# Nanobody variants against a helix-and-strand surface of SepF

The surface covered by this nanobody comprised a helix, neighbouring strands and adjoining loops on the cell division protein SepF from Fusobacteriaceae. None of the binders was made or assayed; both structures and binding effects were predicted.

Target: MVADNNNVDIVFLKPSKFEDCVICAKYIKEDKIVNMNLSQLDDKDSRRVLDYVAGAIFITKADIVNVGNRIFCSVPVNKSFLNETDRESVRDYETEEEIIRG

Starting nanobody: QLQLVESGGGLVQAGGSMRLSCAASGSIAFHKMGWHRQAPGKQRELVAAILFSVTYYDDSVKGRFTISRDNTKNTVYLQMNSLKVEDTAVYYCARRYNVNGRFEYYWGQGTQVTVSS

Co-folded model of the target and the binder:
């Protein structure tokens, strides 16, 4: 069955290499909710992917959400969400520092 | 919850420079941070934003203002050069978030920048 990309609201991606950032940015530019699991990337490539997609996030006025466990979600400007993981998670803080240092 | 405290404003002559700081009570590293300003009688407007290593500037300040951050200090900066009288405003540090289908902001209290001719 061929998926109708125009009817898809959410895309789940698990980049295995830096070059997969192009696919992430493509869906962000299409105003999709884009969930990016960076767990297969080292800290350096994770930082590079996030920097690359930040351009698309700025252009589309999307929000970026740190979900935890190296998962980041871009949410289009016209969508609402509730992030119950952003309250007081020590684990999320440690992951952010690892990527920054990496 | 998240607190943002701006500092560094004041009076400056046109053509001068000034650096604003915004100290955050929590992590800013993976959040879109911005500087907004509100001139007398006008609406608050976005001046500059930063996400990761990528920056955005309003056309009125491009080439004169530079946004930056120090994630180890949870601090965002706005370096303002070649200041003009029309840059006079209260400058606010902000982090945007989405709650219940609307955008909300964590705002600082603001810092006044006055540019005299």
């Amino acid at each position: 069955m061929v998926a109708d990309n125009n009817n898809v609201d959410i895309v789940f991606l698990k980049p295995s290499k830096f070059e997969d950032c192009v696919i992430c940015a493509k869906y962000i530019k299409e105003d999709k909710i884009v969930n990016m699991n960076l767990s297969q990337l080292d800290d350096k490539d994770s930082r590079r992917v996030l920097d690359y997609v930040a351009g698309a996030i700025f252009i589309t006025k999307a929000d970026i959400v740190n979900v935890g466990n190296r998962i980041f979600c871009s949410v289009p400007v016209n969508k609402s969400f509730l992030n119950e993981t952003d309250r007081e998670s020590v684990r999320d803080y440690e992951t952010e520092e690892e990527i920054i240092r990496g | 919850q998240l607190q943002l405290v701006e500092s560094g404003g004041g009076l400056v002559q046109a053509g001068g420079s000034m650096r604003l700081s915004c100290a955050a009570s929590g992590s800013i590293a993976f959040h879109k941070m911005g500087w907004h300003r509100q001139a007398p009688g006008k609406q608050r407007e976005l001046v500059a934003a930063i996400l990761f290593s990528v920056t955005y500037y309003d056309d009125s300040v491009k080439g004169r203002f530079t946004i930056s951050r120090d994630n180890t200090k949870n601090t965002v900066y706005l370096q303002m050069n070649s200041l003009k009288v029309e840059d006079t405003a209260v400058y606010y540090c902000a982090r945007r978030y989405n709650v219940n289908g609307r955008f909300e902001y964590y705002w600082g209290q603001g810092t006044q920048v006055t540019v005299s001719s």

Numbering ran sequentially along each chain, following no antibody scheme. The starting nanobody served as the first running best.

## Trial 1: His53 and Phe98

Histidine in place of Ser53 (CDR2) and phenylalanine in place of Asn98 (CDR3) weakened predicted binding. Neither this variant nor the start could be placed reliably on the target, so contacts offered no explanation. Both edits were dropped.

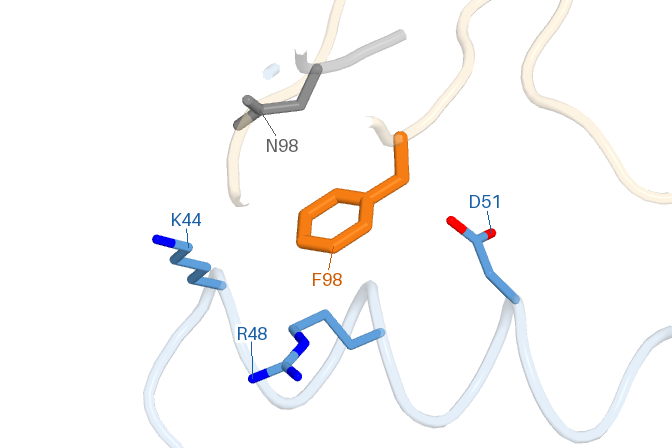
Phenylalanine (orange) in place of Asn98 (gray), with the old binder laid onto the new pose and target Lys44, Arg48 and Asp51 in blue. Each close-up shows one of several predicted models, with close polar atoms joined by dashes; the discussion ignores those that don't recur across predictions.

## Trial 2: Asp30 and Asn56

With aspartate in place of Phe30 (CDR1) and asparagine in place of Tyr56 (CDR2), the nanobody was predicted to associate far more readily. A credible pose emerged, with Asp30 hydrogen-bonded to target Asn66 and resting against it and target Phe72, while Asn56 met target Phe58. Smaller polar groups may have fitted where aromatic rings could not, though neither edit was tested alone. This became the running best.

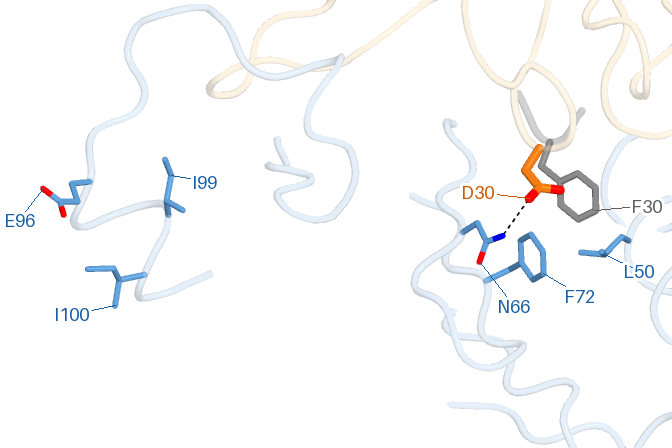
Aspartate in place of Phe30, with target Leu50, Asn66 and Phe72.

## Trial 3: Lys56 and Tyr98

The computed call for lysine in place of Asn56 and tyrosine in place of Asn98 was a loss. Lys56 still lay against target Phe58, and Tyr98 reached target Val75 while keeping the contact with target Phe81. The contacts did not explain the decline, and the running best stood.

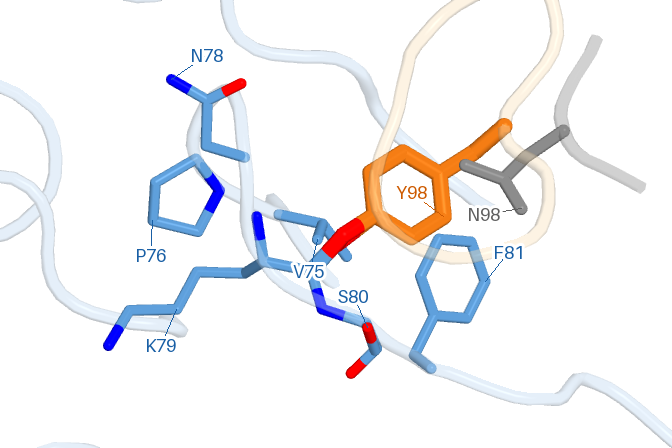
Tyrosine in place of Asn98, with target Val75 and Phe81.

## Trial 4: Tyr31 and Ser97

The variant with tyrosine in place of His31 (CDR1) and serine in place of Tyr97 (CDR3) gained predicted affinity. His31 had only grazed target Asp86, whereas Tyr31 hydrogen-bonded to it, perhaps thanks to its longer reach. Ser97 gave up a faint contact with target Ser89. The pose shifted, and binder Arg96 lost hydrogen bonds to the backbone of target Lys61 and Ala62. Both edits were carried forward, their separate contributions unknown.

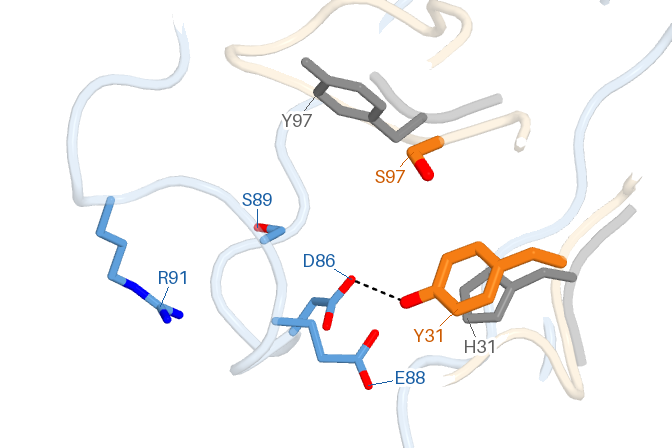
Tyrosine in place of His31 and serine in place of Tyr97, with target Asp86 and Ser89.

## Trial 5: Gln32 and Asp105

Glutamine in place of Lys32 (CDR1) and aspartate in place of Tyr105 (CDR3) left modelled binding about as it was. Gln32 stayed against target Phe58 but lost lysine's hydrogen bond to the target Ala62 backbone; neither residue at 105 made lasting contact. As the pose moved, binder Phe103 left target Asp63, and binder Arg96 bonded to the target Lys61 backbone, possibly compensating. Neither edit was kept.

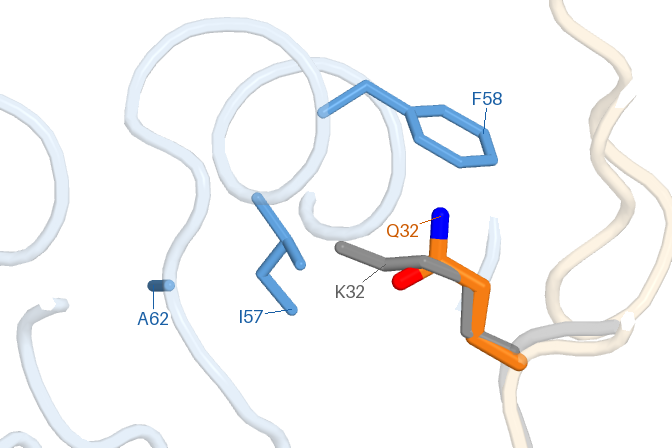
Glutamine in place of Lys32, with target Ile57, Phe58 and Ala62.

## Trial 6: Ile52 and Leu101

With isoleucine in place of Phe52 (CDR2) and leucine in place of Gly101 (CDR3), the binder was expected to associate far less readily. Phe52 had nestled among target Leu50, Ile64 and Phe72. Ile52 reached only target Leu50 and Asp51, suggesting that the ring was needed to span helix and strands. Position 101 remained marginal. In the altered pose, binder Asn98 gained hydrogen bonds, but Asp30 lost packing against target Asn66 and Lys32 its bond to target Ala62. The pair was discarded.

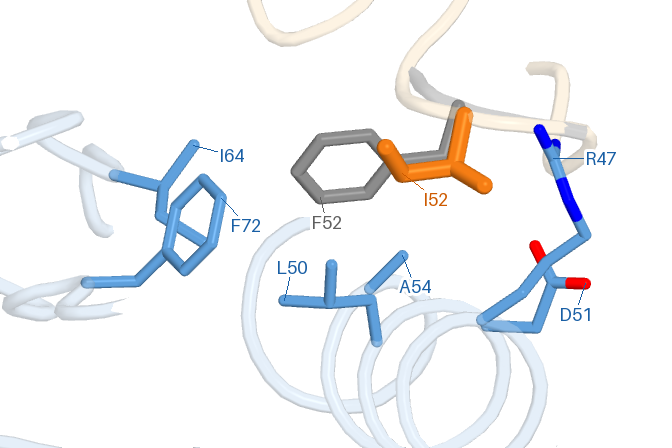
Isoleucine in place of Phe52, with target Leu50, Asp51, Ile64 and Phe72.

## Trial 7: Phe49 and Asp104

The prediction for phenylalanine in place of Ala49 (CDR2) and aspartate in place of Glu104 (CDR3) was a large loss. Both residues at 49 touched target Phe58, and neither acid at 104 engaged the target steadily. Added bulk may have displaced the binder, whose Lys32 and Phe103 lost contacts with target Ala62 and Asp63, respectively. The running best remained.

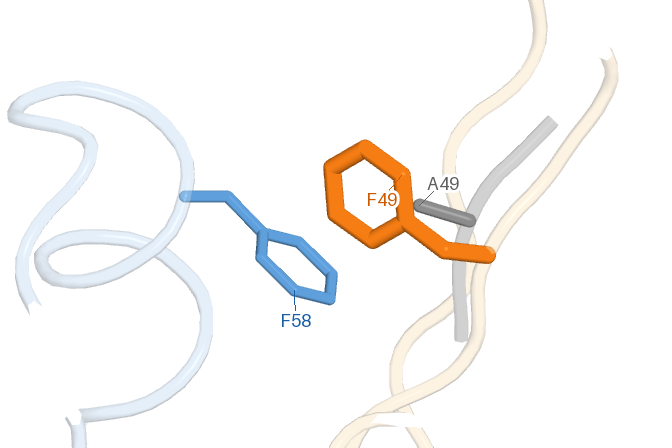
Phenylalanine in place of Ala49, with target Phe58.

## Trial 8: Asn53 and Phe105

The variant with asparagine in place of Ser53 and phenylalanine in place of Tyr105 roughly kept the predicted affinity of the running best. Like serine, Asn53 hydrogen-bonded to target Asp51 through both backbone and side chain, and its added packing brought no evident benefit. Position 105 stayed out of steady contact. The edits were not adopted.

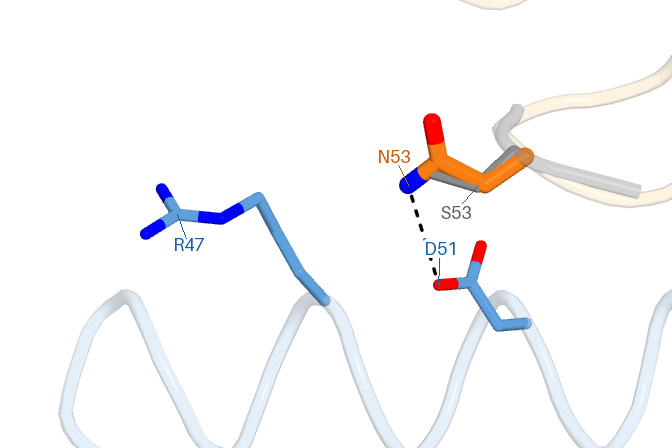
Asparagine in place of Ser53, with target Arg47 and Asp51.

## Trial 9: Tyr50 and Tyr51

Tyrosine in place of both Ile50 and Leu51 in the binder's CDR2 greatly weakened predicted binding. Leu51 had sat among target Ala54, Ile57, Phe58 and Ile64, while Ile50 only brushed target Phe58. The variant had no reliable pose and was dropped; a larger, hydroxyl-bearing ring may not have fitted that hydrophobic patch.

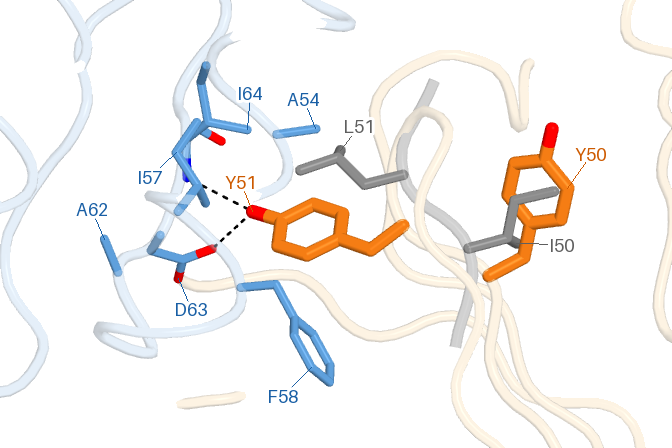
Tyrosine in place of Ile50 and Leu51, with target Ala54, Ile57, Phe58 and Ile64.

## Trial 10: His52 and Arg106

With histidine in place of Phe52 and arginine in place of Tyr106 (CDR3), the modelled binder associated far less readily. Its placement became uncertain, and it was set aside. Tyr106 had made no lasting contact, so the likelier cause was a smaller, polar ring facing target Leu50, Ile64 and Phe72.

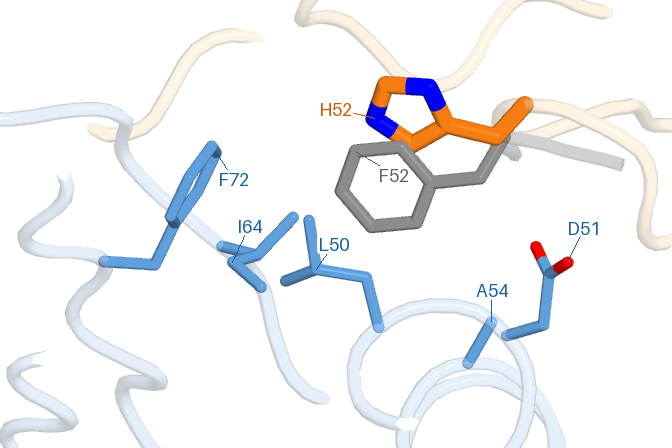
Histidine in place of Phe52, overlaid on the earlier pose, with target Leu50, Ile64 and Phe72.

## Trial 11: His50 and Phe55

The computed call for histidine in place of Ile50 and phenylalanine in place of Thr55, both in CDR2, was a large loss. The original residues had merely skimmed target Phe58, too little to explain why the variant lacked a dependable pose. The edits may have disturbed the loop's shape, and were discarded.

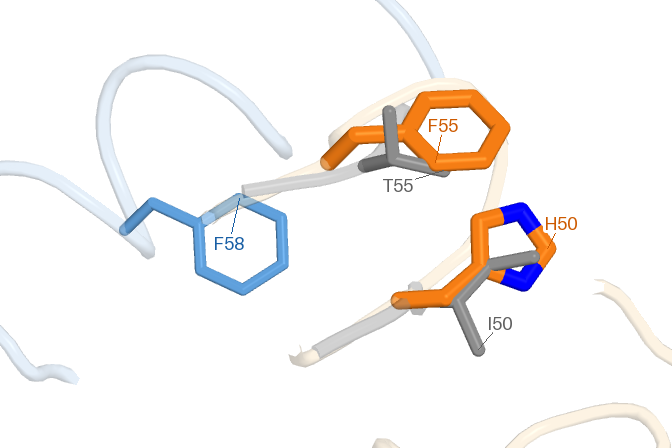
Histidine in place of Ile50 and phenylalanine in place of Thr55, overlaid on the earlier pose, with target Phe58.

## Trial 12: Met30 and Trp49

The variant with methionine in place of Asp30 and tryptophan in place of Ala49 lost much predicted affinity. No trustworthy pose remained. Methionine lacked the carboxylate that had bonded to target Asn66, and tryptophan may have crowded target Phe58. The running best stood.

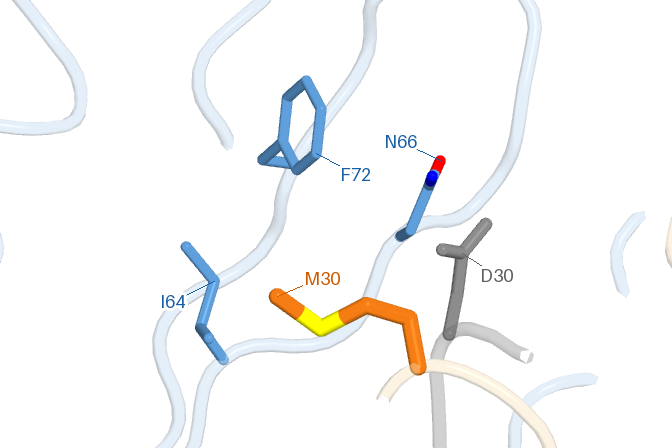
Methionine in place of Asp30, with target Ile64, Asn66 and Phe72.

## Trial 13: Ile30 and Ser49

Isoleucine in place of Asp30 and serine in place of Ala49 sharply weakened modelled binding. This variant also could not be placed reliably and was dropped. With position 49 still small, suspicion fell on isoleucine's inability to hydrogen-bond to target Asn66, although serine's polarity could also have mattered.

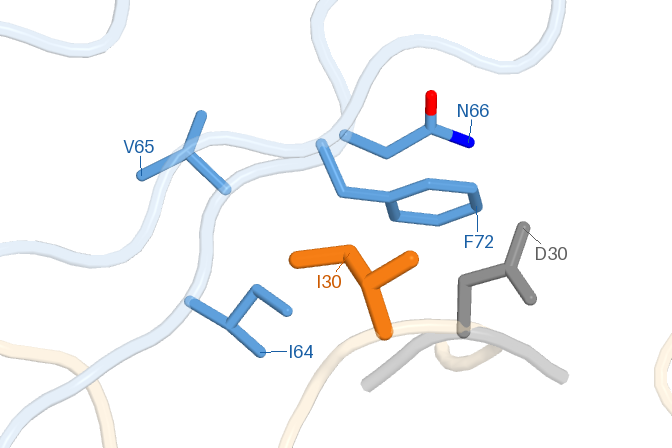
Isoleucine in place of Asp30, with target Val65, Asn66 and Phe72.

## Trial 14: Ile104 and His106

With isoleucine in place of Glu104 and histidine in place of Tyr106, the binder was predicted to associate less readily. Both positions acquired steady contacts: Ile104 leaned on target Tyr93, and His106 hydrogen-bonded to target Asp92. The shifted pose added other CDR3 contacts but broke those of binder Lys32 with target Ala62 and binder Phe103 with target Asp63. The exchange apparently did not pay, and neither edit was kept.

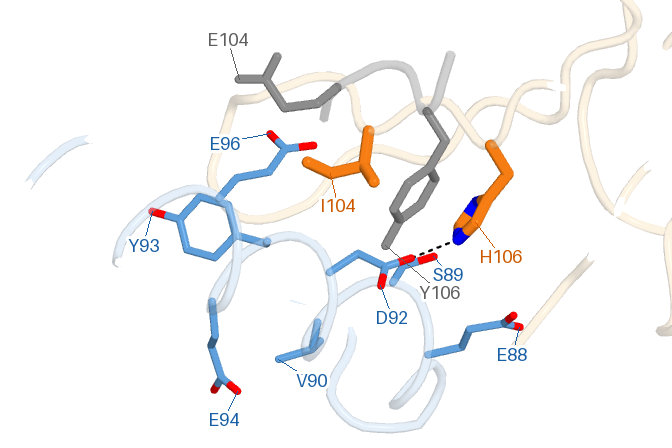
Isoleucine in place of Glu104 and histidine in place of Tyr106, with target Asp92 and Tyr93.

## Trial 15: Ile53 and Leu100

The prediction for isoleucine in place of Ser53 and leucine in place of Asn100 (CDR3) was a large loss. Ile53 touched target Asp51 without serine's hydrogen bonds, plausibly leaving that carboxylate poorly satisfied. Position 100 traded a glancing contact with target Leu82 for packing against target Tyr93. Binder Lys32, Phe52 and Val54 also lost contacts, and the pair was dropped.

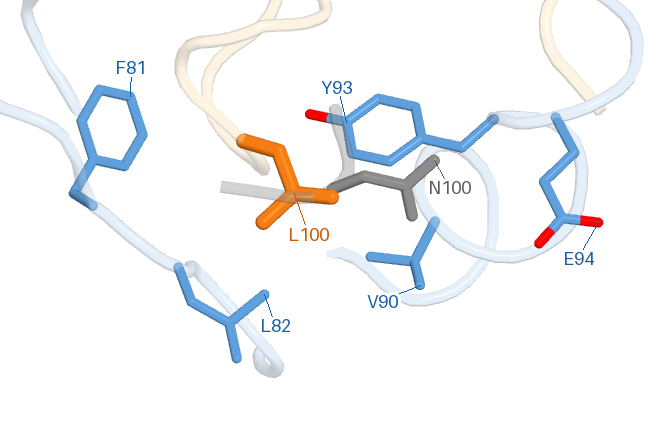
Leucine in place of Asn100, with target Leu82 and Tyr93.

## Trial 16: Asn30 and Lys53

The variant with asparagine in place of Asp30 and lysine in place of Ser53 was expected to lose much affinity. Asn30 preserved the packing but not the hydrogen bond to target Asn66. Lys53 lay against target Asp51 but, despite its complementary charge, bonded only through its backbone. The pose moved, parting binder Phe103 from target Asp63. Either missing hydrogen bond could have contributed, and the running best remained.

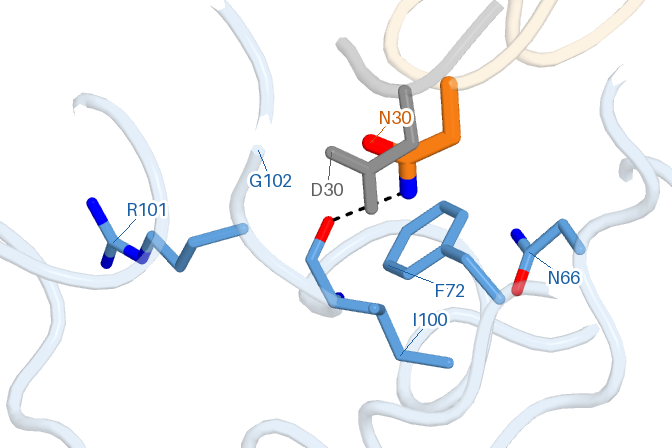
Asparagine in place of Asp30, with target Asn66 and Phe72.

## Trial 17: Gly27 and Asn102

Glycine in place of Ser27 (CDR1) and asparagine in place of Arg102 (CDR3) strengthened predicted binding. Position 27 made no lasting contact before or after, and position 102 went from grazing target Phe81 to grazing target Ser80 as the pose shifted. These contacts did not explain the gain. Both edits were kept.

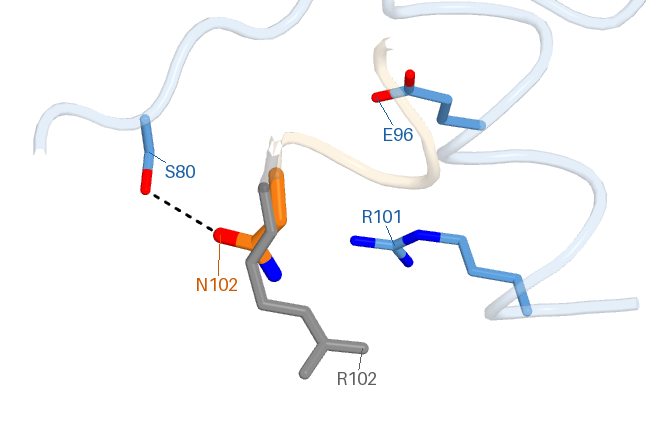
Asparagine in place of Arg102, with target Ser80, Glu96 and Arg101.

## What the predictions favored

The trial 17 variant was the overall best, predicted to bind far better than the start, with a confidently modelled interface. It carried Gly27, Asp30, Tyr31, Asn56, Ser97 and Asn102.

Final nanobody: QLQLVESGGGLVQAGGSMRLSCAASGGIADYKMGWHRQAPGKQRELVAAILFSVTNYDDSVKGRFTISRDNTKNTVYLQMNSLKVEDTAVYYCARRSNVNGNFEYYWGQGTQVTVSS

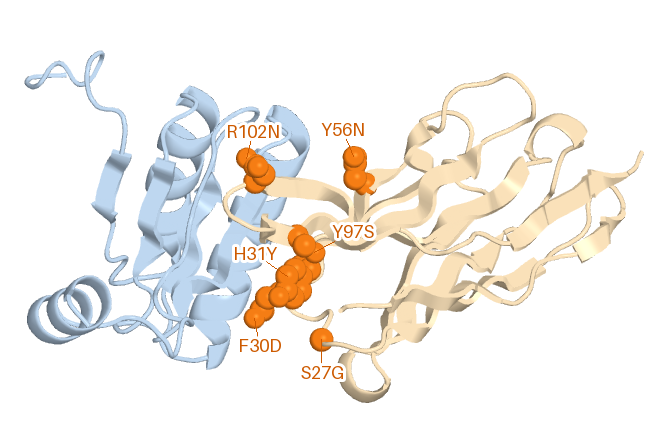
The whole final complex, with the target pale blue, the binder pale orange and side chains differing from the start as orange spheres.

The predictions favored a hydrophobic centre in CDR2, with Leu51 and Phe52 bridging the target's helix and strands, while binder Lys32, Ala49, Val54 and Asn56 gathered around target Phe58. Beside this centre, they favored aspartate at binder position 30 for target Asn66, and a small polar residue, serine or asparagine, at 53 for target Asp51. In the final CDR3, Arg96 formed a salt bridge with target Asp63, Asn98 and Gly101 hydrogen-bonded to the target Phe81 backbone, and Phe103 covered target Asp63, Val65, Val75 and Phe81.

Because edits came in pairs, single-position preferences remained inferences. Binder position 105 appeared tolerant. The predictions argued against bulk at 49, aromatic rings at 50, 51 or 55, replacing Phe52 or Asp30, isoleucine or lysine at 53, and adding peripheral contacts at the expense of central ones.